The target is a bacterial BolA family transcriptional regulator.

Target sequence: MYREPRGSVTRAGVNPEEMQKRIETAIPGASARVEGADRHFSAVVVAPAFEGRTRVEQHQMIYALFREEMASEEVHALALRTCTPAEREKETQNVAGHP

Starting nanobody, numbered sequentially along the chain: EVQLQASGGGLVQAGGSLRLSCAASGRTSSISVMAWFRQAPGKEREFVTAISWSSGSTSYTDSVKGRFTISRDNAKNTVYLEMNSLKPEDTAVYYCATLVIAPGNSYGEYLVYLYWGQGTQVTVSS

The predicted pose of the binder on its target:
């Protein structure tokens, strides 16, 4: 029986790389970094499409991409941080020598 | 904590209609999305429809578009699912769920997951 290494096997659309691709494809201009395994994932998503939207609306945009996976428990929980590009710029300036 | 109570299921003939209700109580200020999912025998739970609490924006899975309508009553913390032109393949346990968005362990991070209510059985016979 052919056996695949666990770390190299991708679930259908449920691994960090495929989740990043799904986010960046669905949300114009988005840059996403996704980490995680075992049904628990975290994502940092920066998108100009978040401008003028509440944090809740931003999270809903991302959640909607994974509804089926959340229903099937392939994604049990998703830890999200959403930013506009302007917010991300301020964070990088602050990290360079100050908290 | 939020509590979800779904009701309105039953037995109906094909072509018929049903209205489901999902009432939320407890910590309802955290409600962001209310959704309906369903699980037919031997199948995985699947998305049916959702409504954004603040905007009222709706979404539907393709198989129910034009037949099902989700609506909300924010004052009563309740969502409704009007199901028309029912088909035997709509037979399932219907679950109400809410999207929980809670502060995470890190600055600016939020934990997002679905919280599930009890299911209500819908059976559509020929």
């Amino acid at each position: 029986m052919y056996r695949e290494p666990r770390g190299s096997v991708t679930r259908a659309g449920v691994n960090p790389e495929e989740m990043q691709k799904r986010i960046e494809t669905a949300i114009p201009g988005a840059s996403a970094r996704v980490e995680g395994a075992d049904r628990h994932f975290s994502a940092v998503v920066v998108a100009p499409a978040f401008e003028g939207r509440t944090r809740v609306e931003q999270h809903q945009m991302i959640y909607a991409l994974f509804r089926e996976e959340m229903a099937s428990e392939e994604v049990h929980a998703l830890a999200l941080r959403t930013c506009t590009p302007a917010e991300r710029e301020k964070e990088t300036q602050n990290v360079a020598g100050h908290p | 904590e939020v509590q979800l109570q779904a009701s309105g299921g039953g037995l109906v003939q094909a072509g018929g209609s049903l209205r489901l209700s999902c009432a939320a109580s407890g910590r309802t200020s955290s409600i962001s999305v209310m959704a309906w999912f369903r699980q037919a025998p031997g199948k995985e739970r699947e998305f049916v429809t959702a409504i954004s609490w603040s905007s009222g924006s709706t979404s539907y899975t393709d198989s129910v578009k034009g037949r099902f309508t989700i609506s909300r009553d924010n004052a009563k913390n309740t969502v409704y699912l009007e199901m028309n032109s029912l088909k035997p393949e709509d037979t399932a346990v219907y679950y109400c769920a809410t999207l929980v968005i809670a502060p995470g362990n890190s600055y600016g991070e939020y934990l997002v997951y679905l919280y599930w209510g009890q299911g209500t059985q819908v059976t559509v016979s020929s």

Every structure and outcome here is a computed prediction, and none has been confirmed by experiment.

## Candidate 1: L99->V and E109->F

In the binder's CDR3 loop, L99 rests against target Y63 and E109 against target A79. The variant with L99->V and E109->F looks like neither a better nor a worse predicted binder than the starting design, which remains the reference, the design to beat.

V99 still meets Y63, while F109 spreads over target V44, A79, L80 and R81, and binder Y107 settles against R81. Extra contact does not automatically bring a gain.

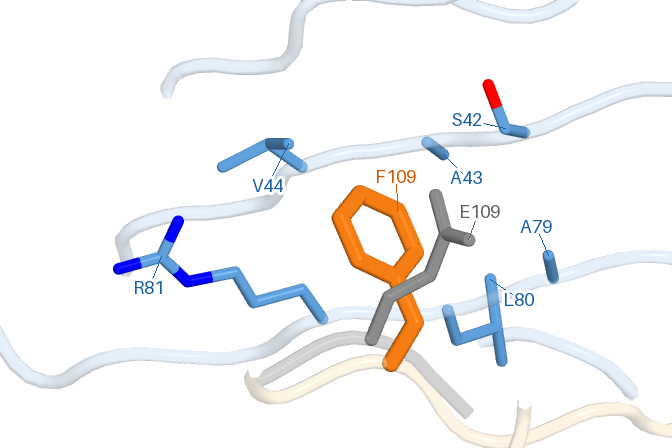
E109->F near target V44, A79, L80 and R81, with the old side chain gray, the new one orange and target residues blue. Each close-up shows one of several predicted models, with close polar atoms joined by dashes; the text counts only contacts that most of the models share.

## Candidate 2: I101->S and L114->D

Binder I101 touches target V56 and H59, and L114 lies against target Y63 and M70. The predicted effect of I101->S with L114->D on binding is strongly negative.

No reliable binding arrangement emerges. Both replacements put polar groups where hydrocarbon met the target's helices, so either could be responsible.

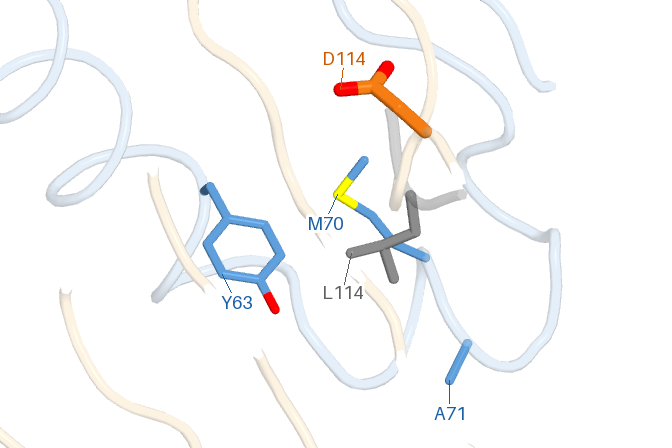
L114->D overlaid on the reference pose, beside target Y63, M70 and A71.

## Candidate 3: Y110->H and L114->T

Binder Y110 leans on target H59 and shares a backbone hydrogen bond with target L80, while L114 covers Y63 and M70. With Y110->H and L114->T, the modelled interaction loses much of its strength against the reference.

The binder's placement becomes uncertain. Both new side chains are smaller and more polar, which may cost hydrophobic packing at either site.

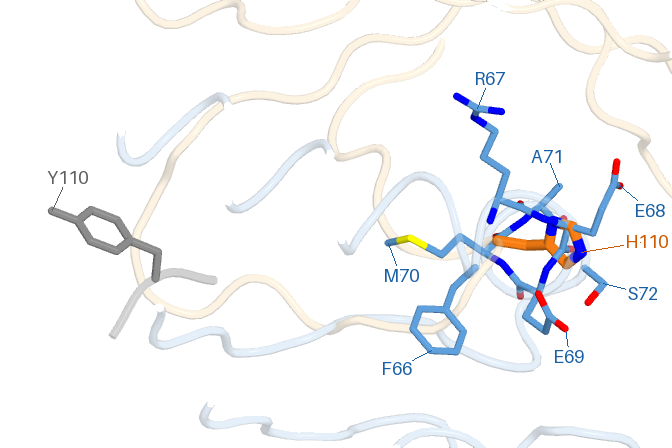
Y110->H overlaid on the reference pose, with target residues F66 through S72.

## Candidate 4: L114->F

Here the binder's leucine beside target Y63 and M70 changes alone. Bearing L114->F, the binder is predicted to bind far less strongly.

There is no dependable pose to inspect. Phenylalanine is hydrophobic too, so shape probably matters here, and a rigid ring may not fit where leucine does.

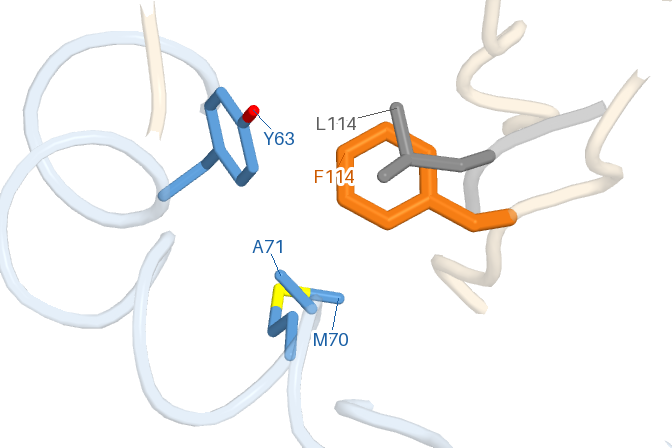
L114->F beside target Y63, M70 and A71.

## Candidate 5: V112->L and Y113->R

Binder V112 pairs its backbone with target L78 and touches L80, while binder Y113 only grazes target M70, H76 and A77. Together, V112->L and Y113->R seem to help predicted binding, and this candidate becomes the reference.

L112 keeps the backbone bond and now contacts target H59, L78 and L80, while R113 lies against A77. Leucine's extra reach may fill the space between the target's helix and strand, though either replacement could supply the gain.

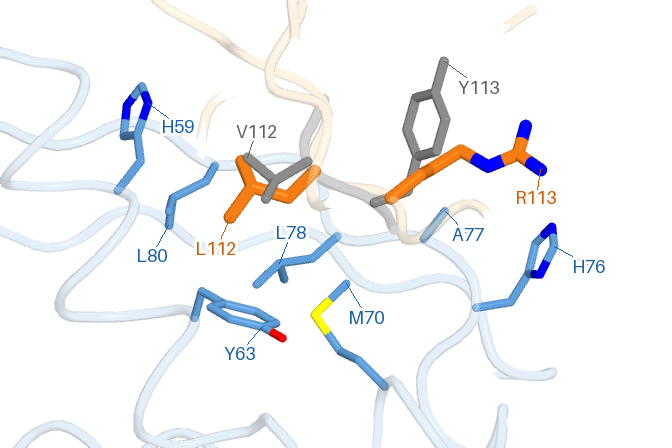
V112->L and Y113->R among target H59, A77, L78 and L80.

## Candidate 6: Y107->P

Binder Y107, in CDR3, just brushes target R81. The Y107->P variant looks no better and no worse in the prediction, so the reference stays.

Proline makes similarly faint contact with R81, suggesting that the aromatic ring contributes little here.

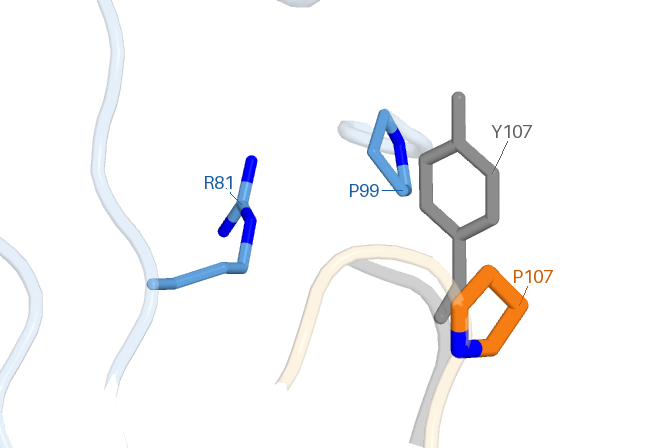
Y107->P near target R81 and P99.

## Candidate 7: Y110->Q

Binder Y110 meets target H59 with its side chain and target L80 with its backbone. The computed effect of Y110->Q on binding is sharply negative.

The complex has no well-defined arrangement. Glutamine could make the same backbone bond, so the loss probably comes from removing the ring next to H59.

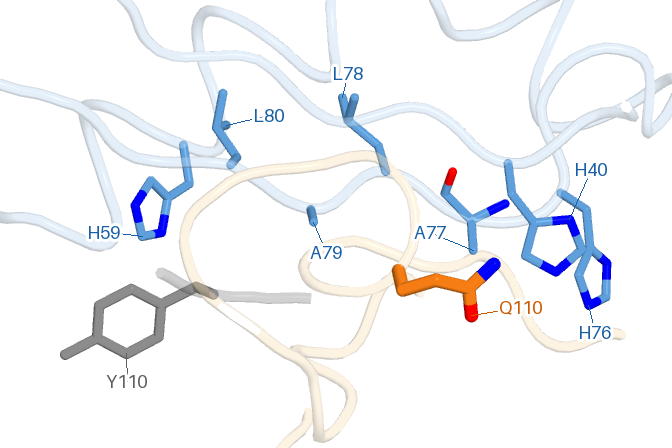
Y110->Q overlaid on the reference pose, near target H59, L78, A79 and L80.

## Candidate 8: S32->N and L112->F

In CDR1, the backbone of binder S32 hydrogen-bonds to target Q60, while L112 nestles among target H59, L78 and L80. The predicted interaction of the variant with S32->N and L112->F is far weaker than that of the reference.

N32 adds a hydrogen bond and packing with Q60. F112 keeps its backbone bond but trades packing against L78 for target Y63, and binder I101 loses touch with H59. The bulky ring may be disturbing its neighbors, although this pair cannot separate the causes.

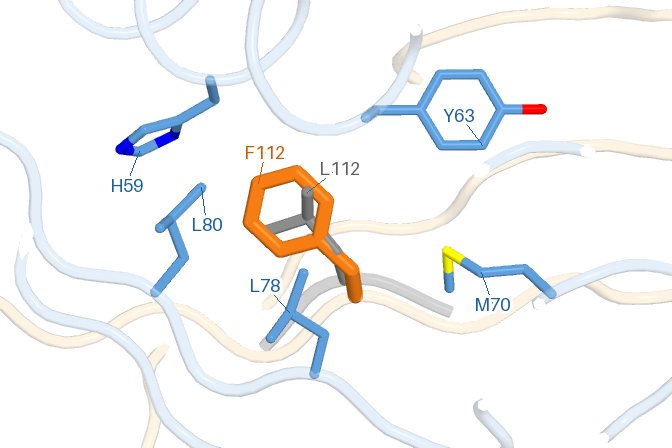
L112->F among target H59, Y63, L78 and L80.

## Candidate 9: I101->Y and E109->D

In the reference, binder I101 contacts target H59 and E109 contacts target A79. Carrying I101->Y and E109->D, the binder is expected to hold the target much less strongly.

No trustworthy pose results. Tyrosine may crowd the helix, or the shorter aspartate may sit poorly against the strand.

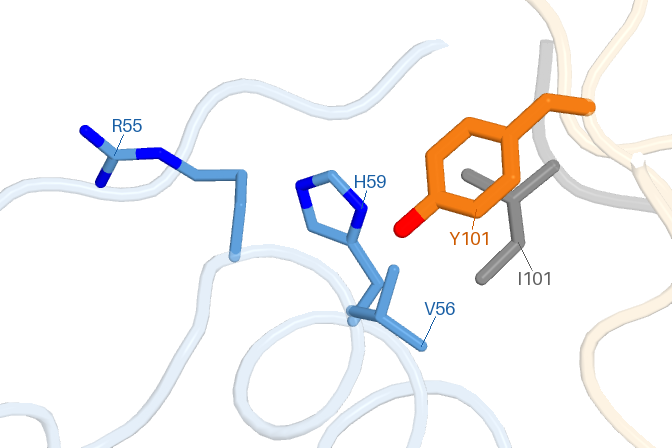
I101->Y overlaid on the reference pose, beside target R55, V56 and H59.

## Candidate 10: L112->F

Binder L112, lodged among target H59, L78 and L80, now changes alone. The L112->F replacement seems to hurt predicted binding badly.

The binder has no settled position on the target. Phenylalanine, probably too bulky here, is thus enough to explain candidate 8, which leaves the effect of S32->N unknown.

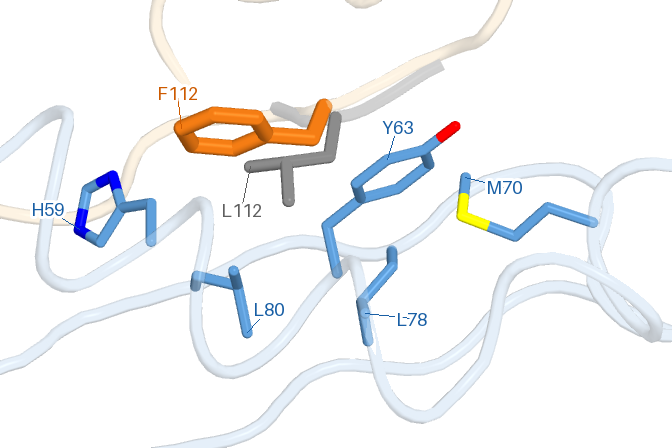
L112->F with target H59, Y63, M70, L78 and L80.

## Candidate 11: Y110->L

The ring of binder Y110 lies against target H59, beside the backbone bond to target L80. The Y110->L variant looks like a far worse predicted binder than the reference.

Leucine retains both contacts and binder S32 gains a hydrogen bond to target Q60, but binder L112 loses H59. Since glutamine also fares poorly, the site seems to favor tyrosine's broad ring, which may help organize the packing around the histidine.

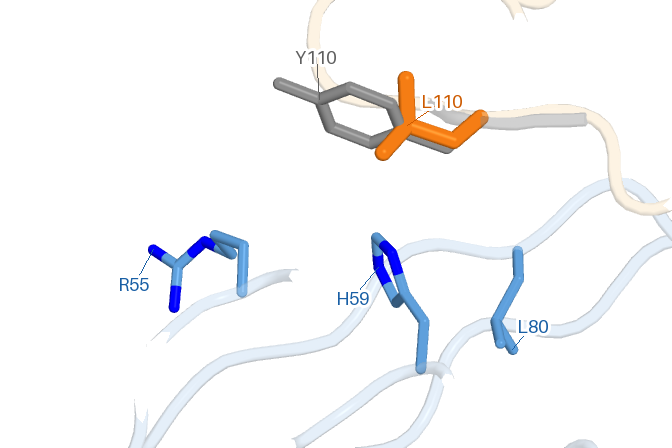
Y110->L beside target R55, H59 and L80.

## Candidate 12: L99->Y

Binder L99 sits against target Y63. The modelled effect of L99->Y on binding is heavily negative.

The prediction gives no clear docking arrangement. The smaller valine is tolerated in candidate 1, so tyrosine may need more room than this spot offers.

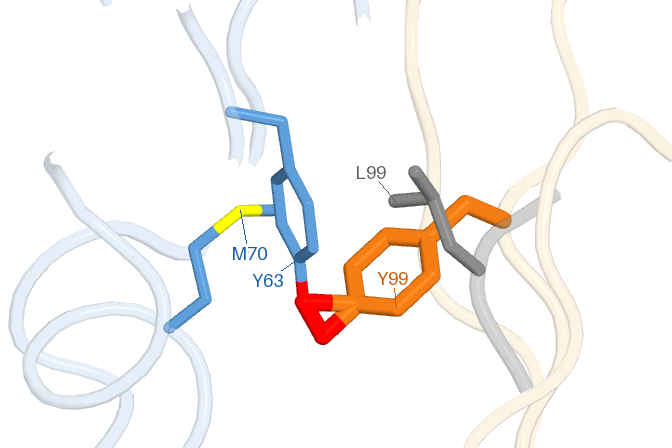
L99->Y beside target Y63 and M70.

## Candidate 13: V33->E and L111->I

Binder V33, in CDR1, touches target Q60, and L111 touches target A79. With V33->E and L111->I, the predicted interaction gains strength over the reference, and both replacements carry forward.

E33 lies along target Y63 and forms a salt bridge with target R67, while I111 keeps the A79 contact. Pairing a negative carboxylate with a positive arginine is a plausible source of the gain, but neither replacement is tested alone.

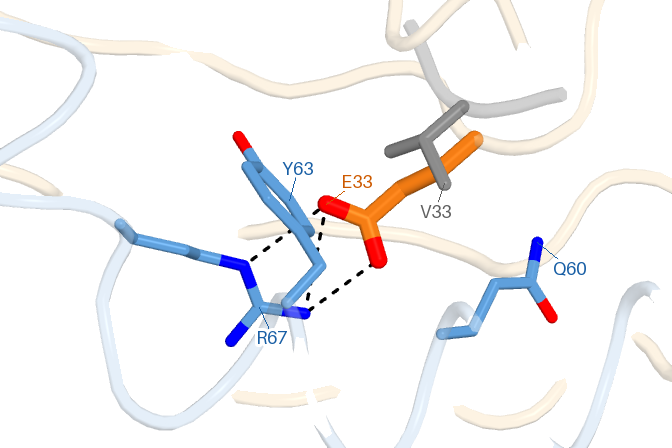
V33->E beside target Q60, Y63 and R67.

## Candidate 14: E33->P and L99->S

Binder E33 and L99 both contact target Y63, and E33 also pairs with target R67. Bearing E33->P and L99->S, the binder is computed to bind far less strongly.

Its position is too uncertain to read contacts from. Proline cannot form the salt bridge and serine offers little nonpolar surface to Y63, so both may contribute.

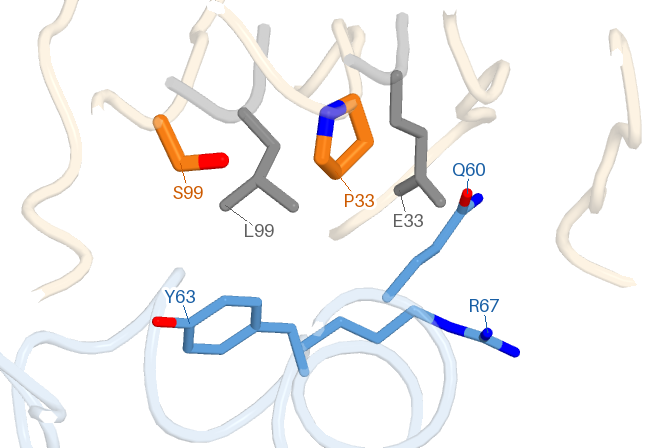
E33->P and L99->S near target Q60, Y63 and R67.

## Candidate 15: S32->A

Binder S32 holds target Q60 through a backbone hydrogen bond. The S32->A replacement seems to help modelled binding, and it joins the reference.

A32 keeps that bond, which needs no hydroxyl. Farther away, binder L112 regains packing against target L78 that had lapsed in the previous reference. The local contacts do not explain the gain, though alanine may subtly change how CDR1 sits.

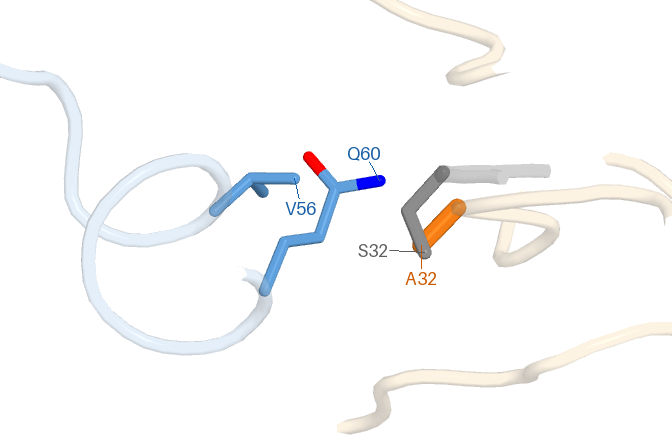
S32->A near target V56 and Q60.

## Candidate 16: L99->R and Y107->P

Binder L99 presses against target Y63, while Y107 skims target R81. The variant with L99->R and Y107->P looks like a much worse binder than the reference in the prediction.

R99 still touches Y63 and hydrogen-bonds to target Q60, but binder A32 and S52 lose their own bonds to Q60, and L112 loses its packing with target L78. P107 stays marginal. Because Y107->P alone is neutral in candidate 6, arginine is the likelier cause, perhaps by displacing Q60's partners.

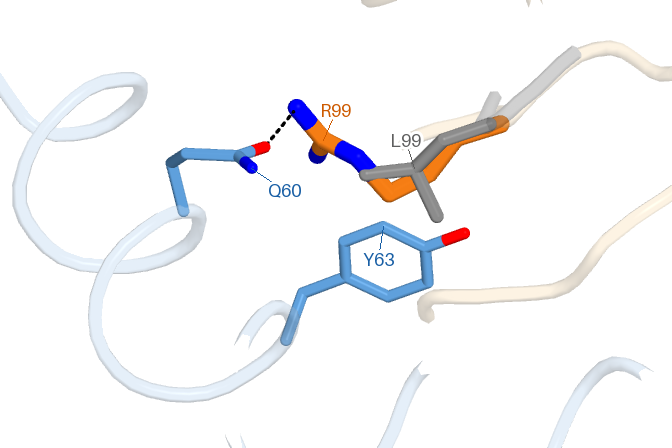
L99->R beside target Q60 and Y63.

## Candidate 17: G108->S and I111->A

Binder G108 hardly reaches target L80 and R81, and I111 rests on target A79. The predicted effect of G108->S with I111->A on binding is neutral, and neither is kept.

The binder adopts a different pose, with S108 against R81 and A111 against A79 and L80. A large side chain may be dispensable at position 111, though the shift complicates that reading.

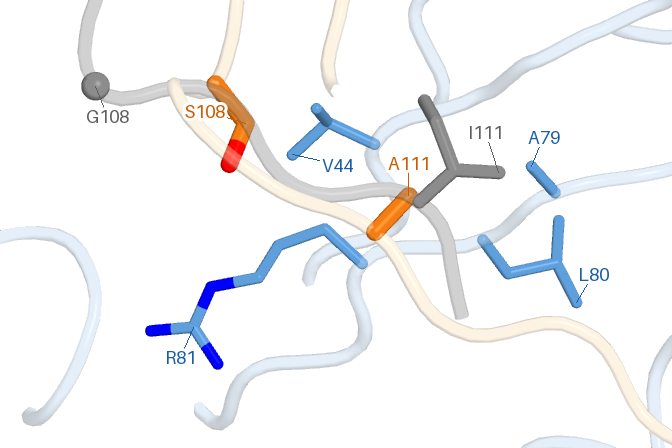
I111->A and G108->S near target V44, A79, L80 and R81, with the reference binder overlaid on the new pose.

## Candidate 18: E33->V and L112->V

Binder E33 engages target Y63 and R67, and L112 now touches target H59, Y63, L78 and L80. With E33->V and L112->V restoring the starting residues, the computed interaction loses a great deal of strength.

V33 returns to target Q60 with no salt bridge. V112 keeps its hold on the strand but no longer reaches H59 or Y63. This supports the value of E33, L112 or both.

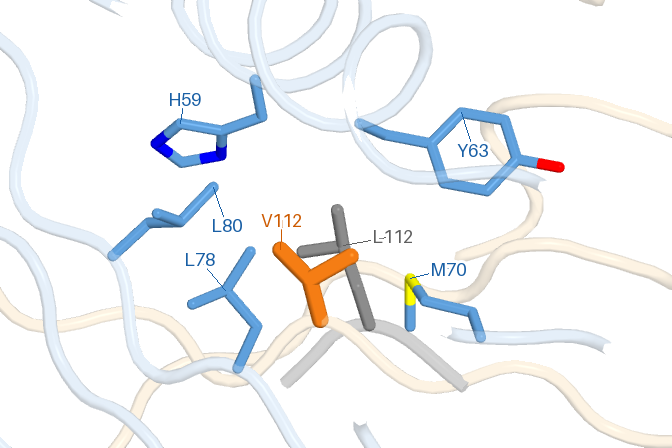
L112->V among target H59, Y63, L78 and L80.

## Candidate 19: A32->S and G108->V

The backbone of binder A32 bonds to target Q60, while G108 sits at the fringe of target L80 and R81. Bearing A32->S and G108->V, the binder is predicted to bind much less strongly.

The pose changes, leaving S32 without a consistent contact and V108 against target V44 and R81. Undoing the favorable alanine probably costs something, and valine may restrict a loop shape that glycine allows.

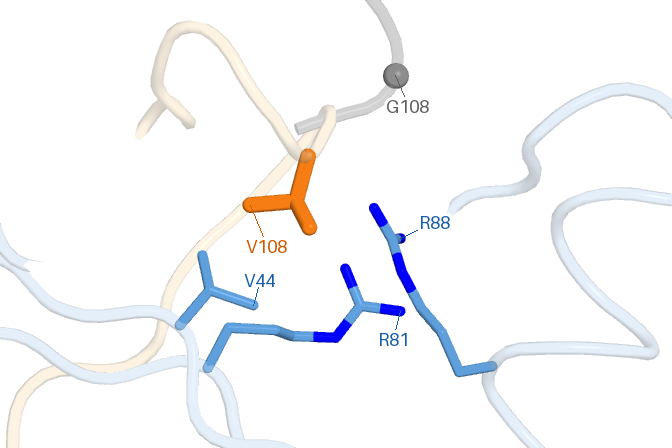
G108->V near target V44, R81 and R88, with the reference binder overlaid on the new pose.

## What this target wants

The best design is candidate 15, which carries S32->A, V33->E, L111->I, V112->L and Y113->R and is predicted to bind far better than the start.

Final sequence: EVQLQASGGGLVQAGGSLRLSCAASGRTSSIAEMAWFRQAPGKEREFVTAISWSSGSTSYTDSVKGRFTISRDNAKNTVYLEMNSLKPEDTAVYYCATLVIAPGNSYGEYILRLYWGQGTQVTVSS

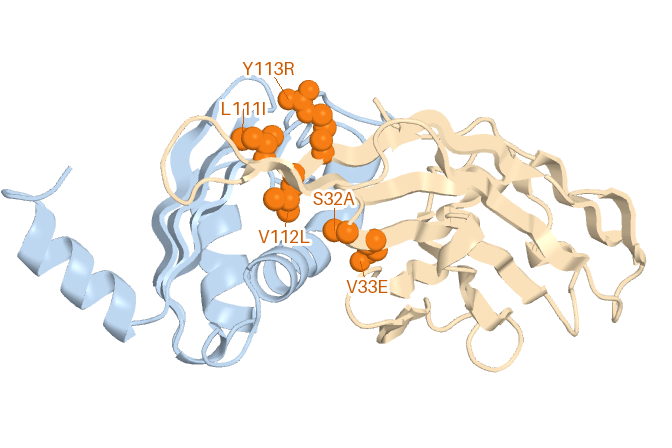
The whole final complex, with the target pale blue, the binder pale orange and side chains that differ from the start as orange spheres.

The predictions favor a CDR3 that pairs its backbone with target L78 and L80 while fitting side chains closely against the neighboring helices. On the binder, that means tyrosine at 110 against target H59, leucine at 112 spanning helix and strand, leucine at 114 on target Y63 and M70, and a modest aliphatic residue at 99. Binder I101 adds contact with H59, while framework F37 and W116 meet target A71 and F47 meets target R67.

Around this core, the favored design has alanine at 32, hydrogen bonds from its backbone and from S52 to target Q60, and glutamate at 33 facing R67. Binder positions 107, 109 and 111 appear more forgiving. The predictions disfavor aromatic rings at 99, 112 and 114, losing the tyrosine at 110, and polar replacements in the hydrophobic core, even when the change adds a contact of its own.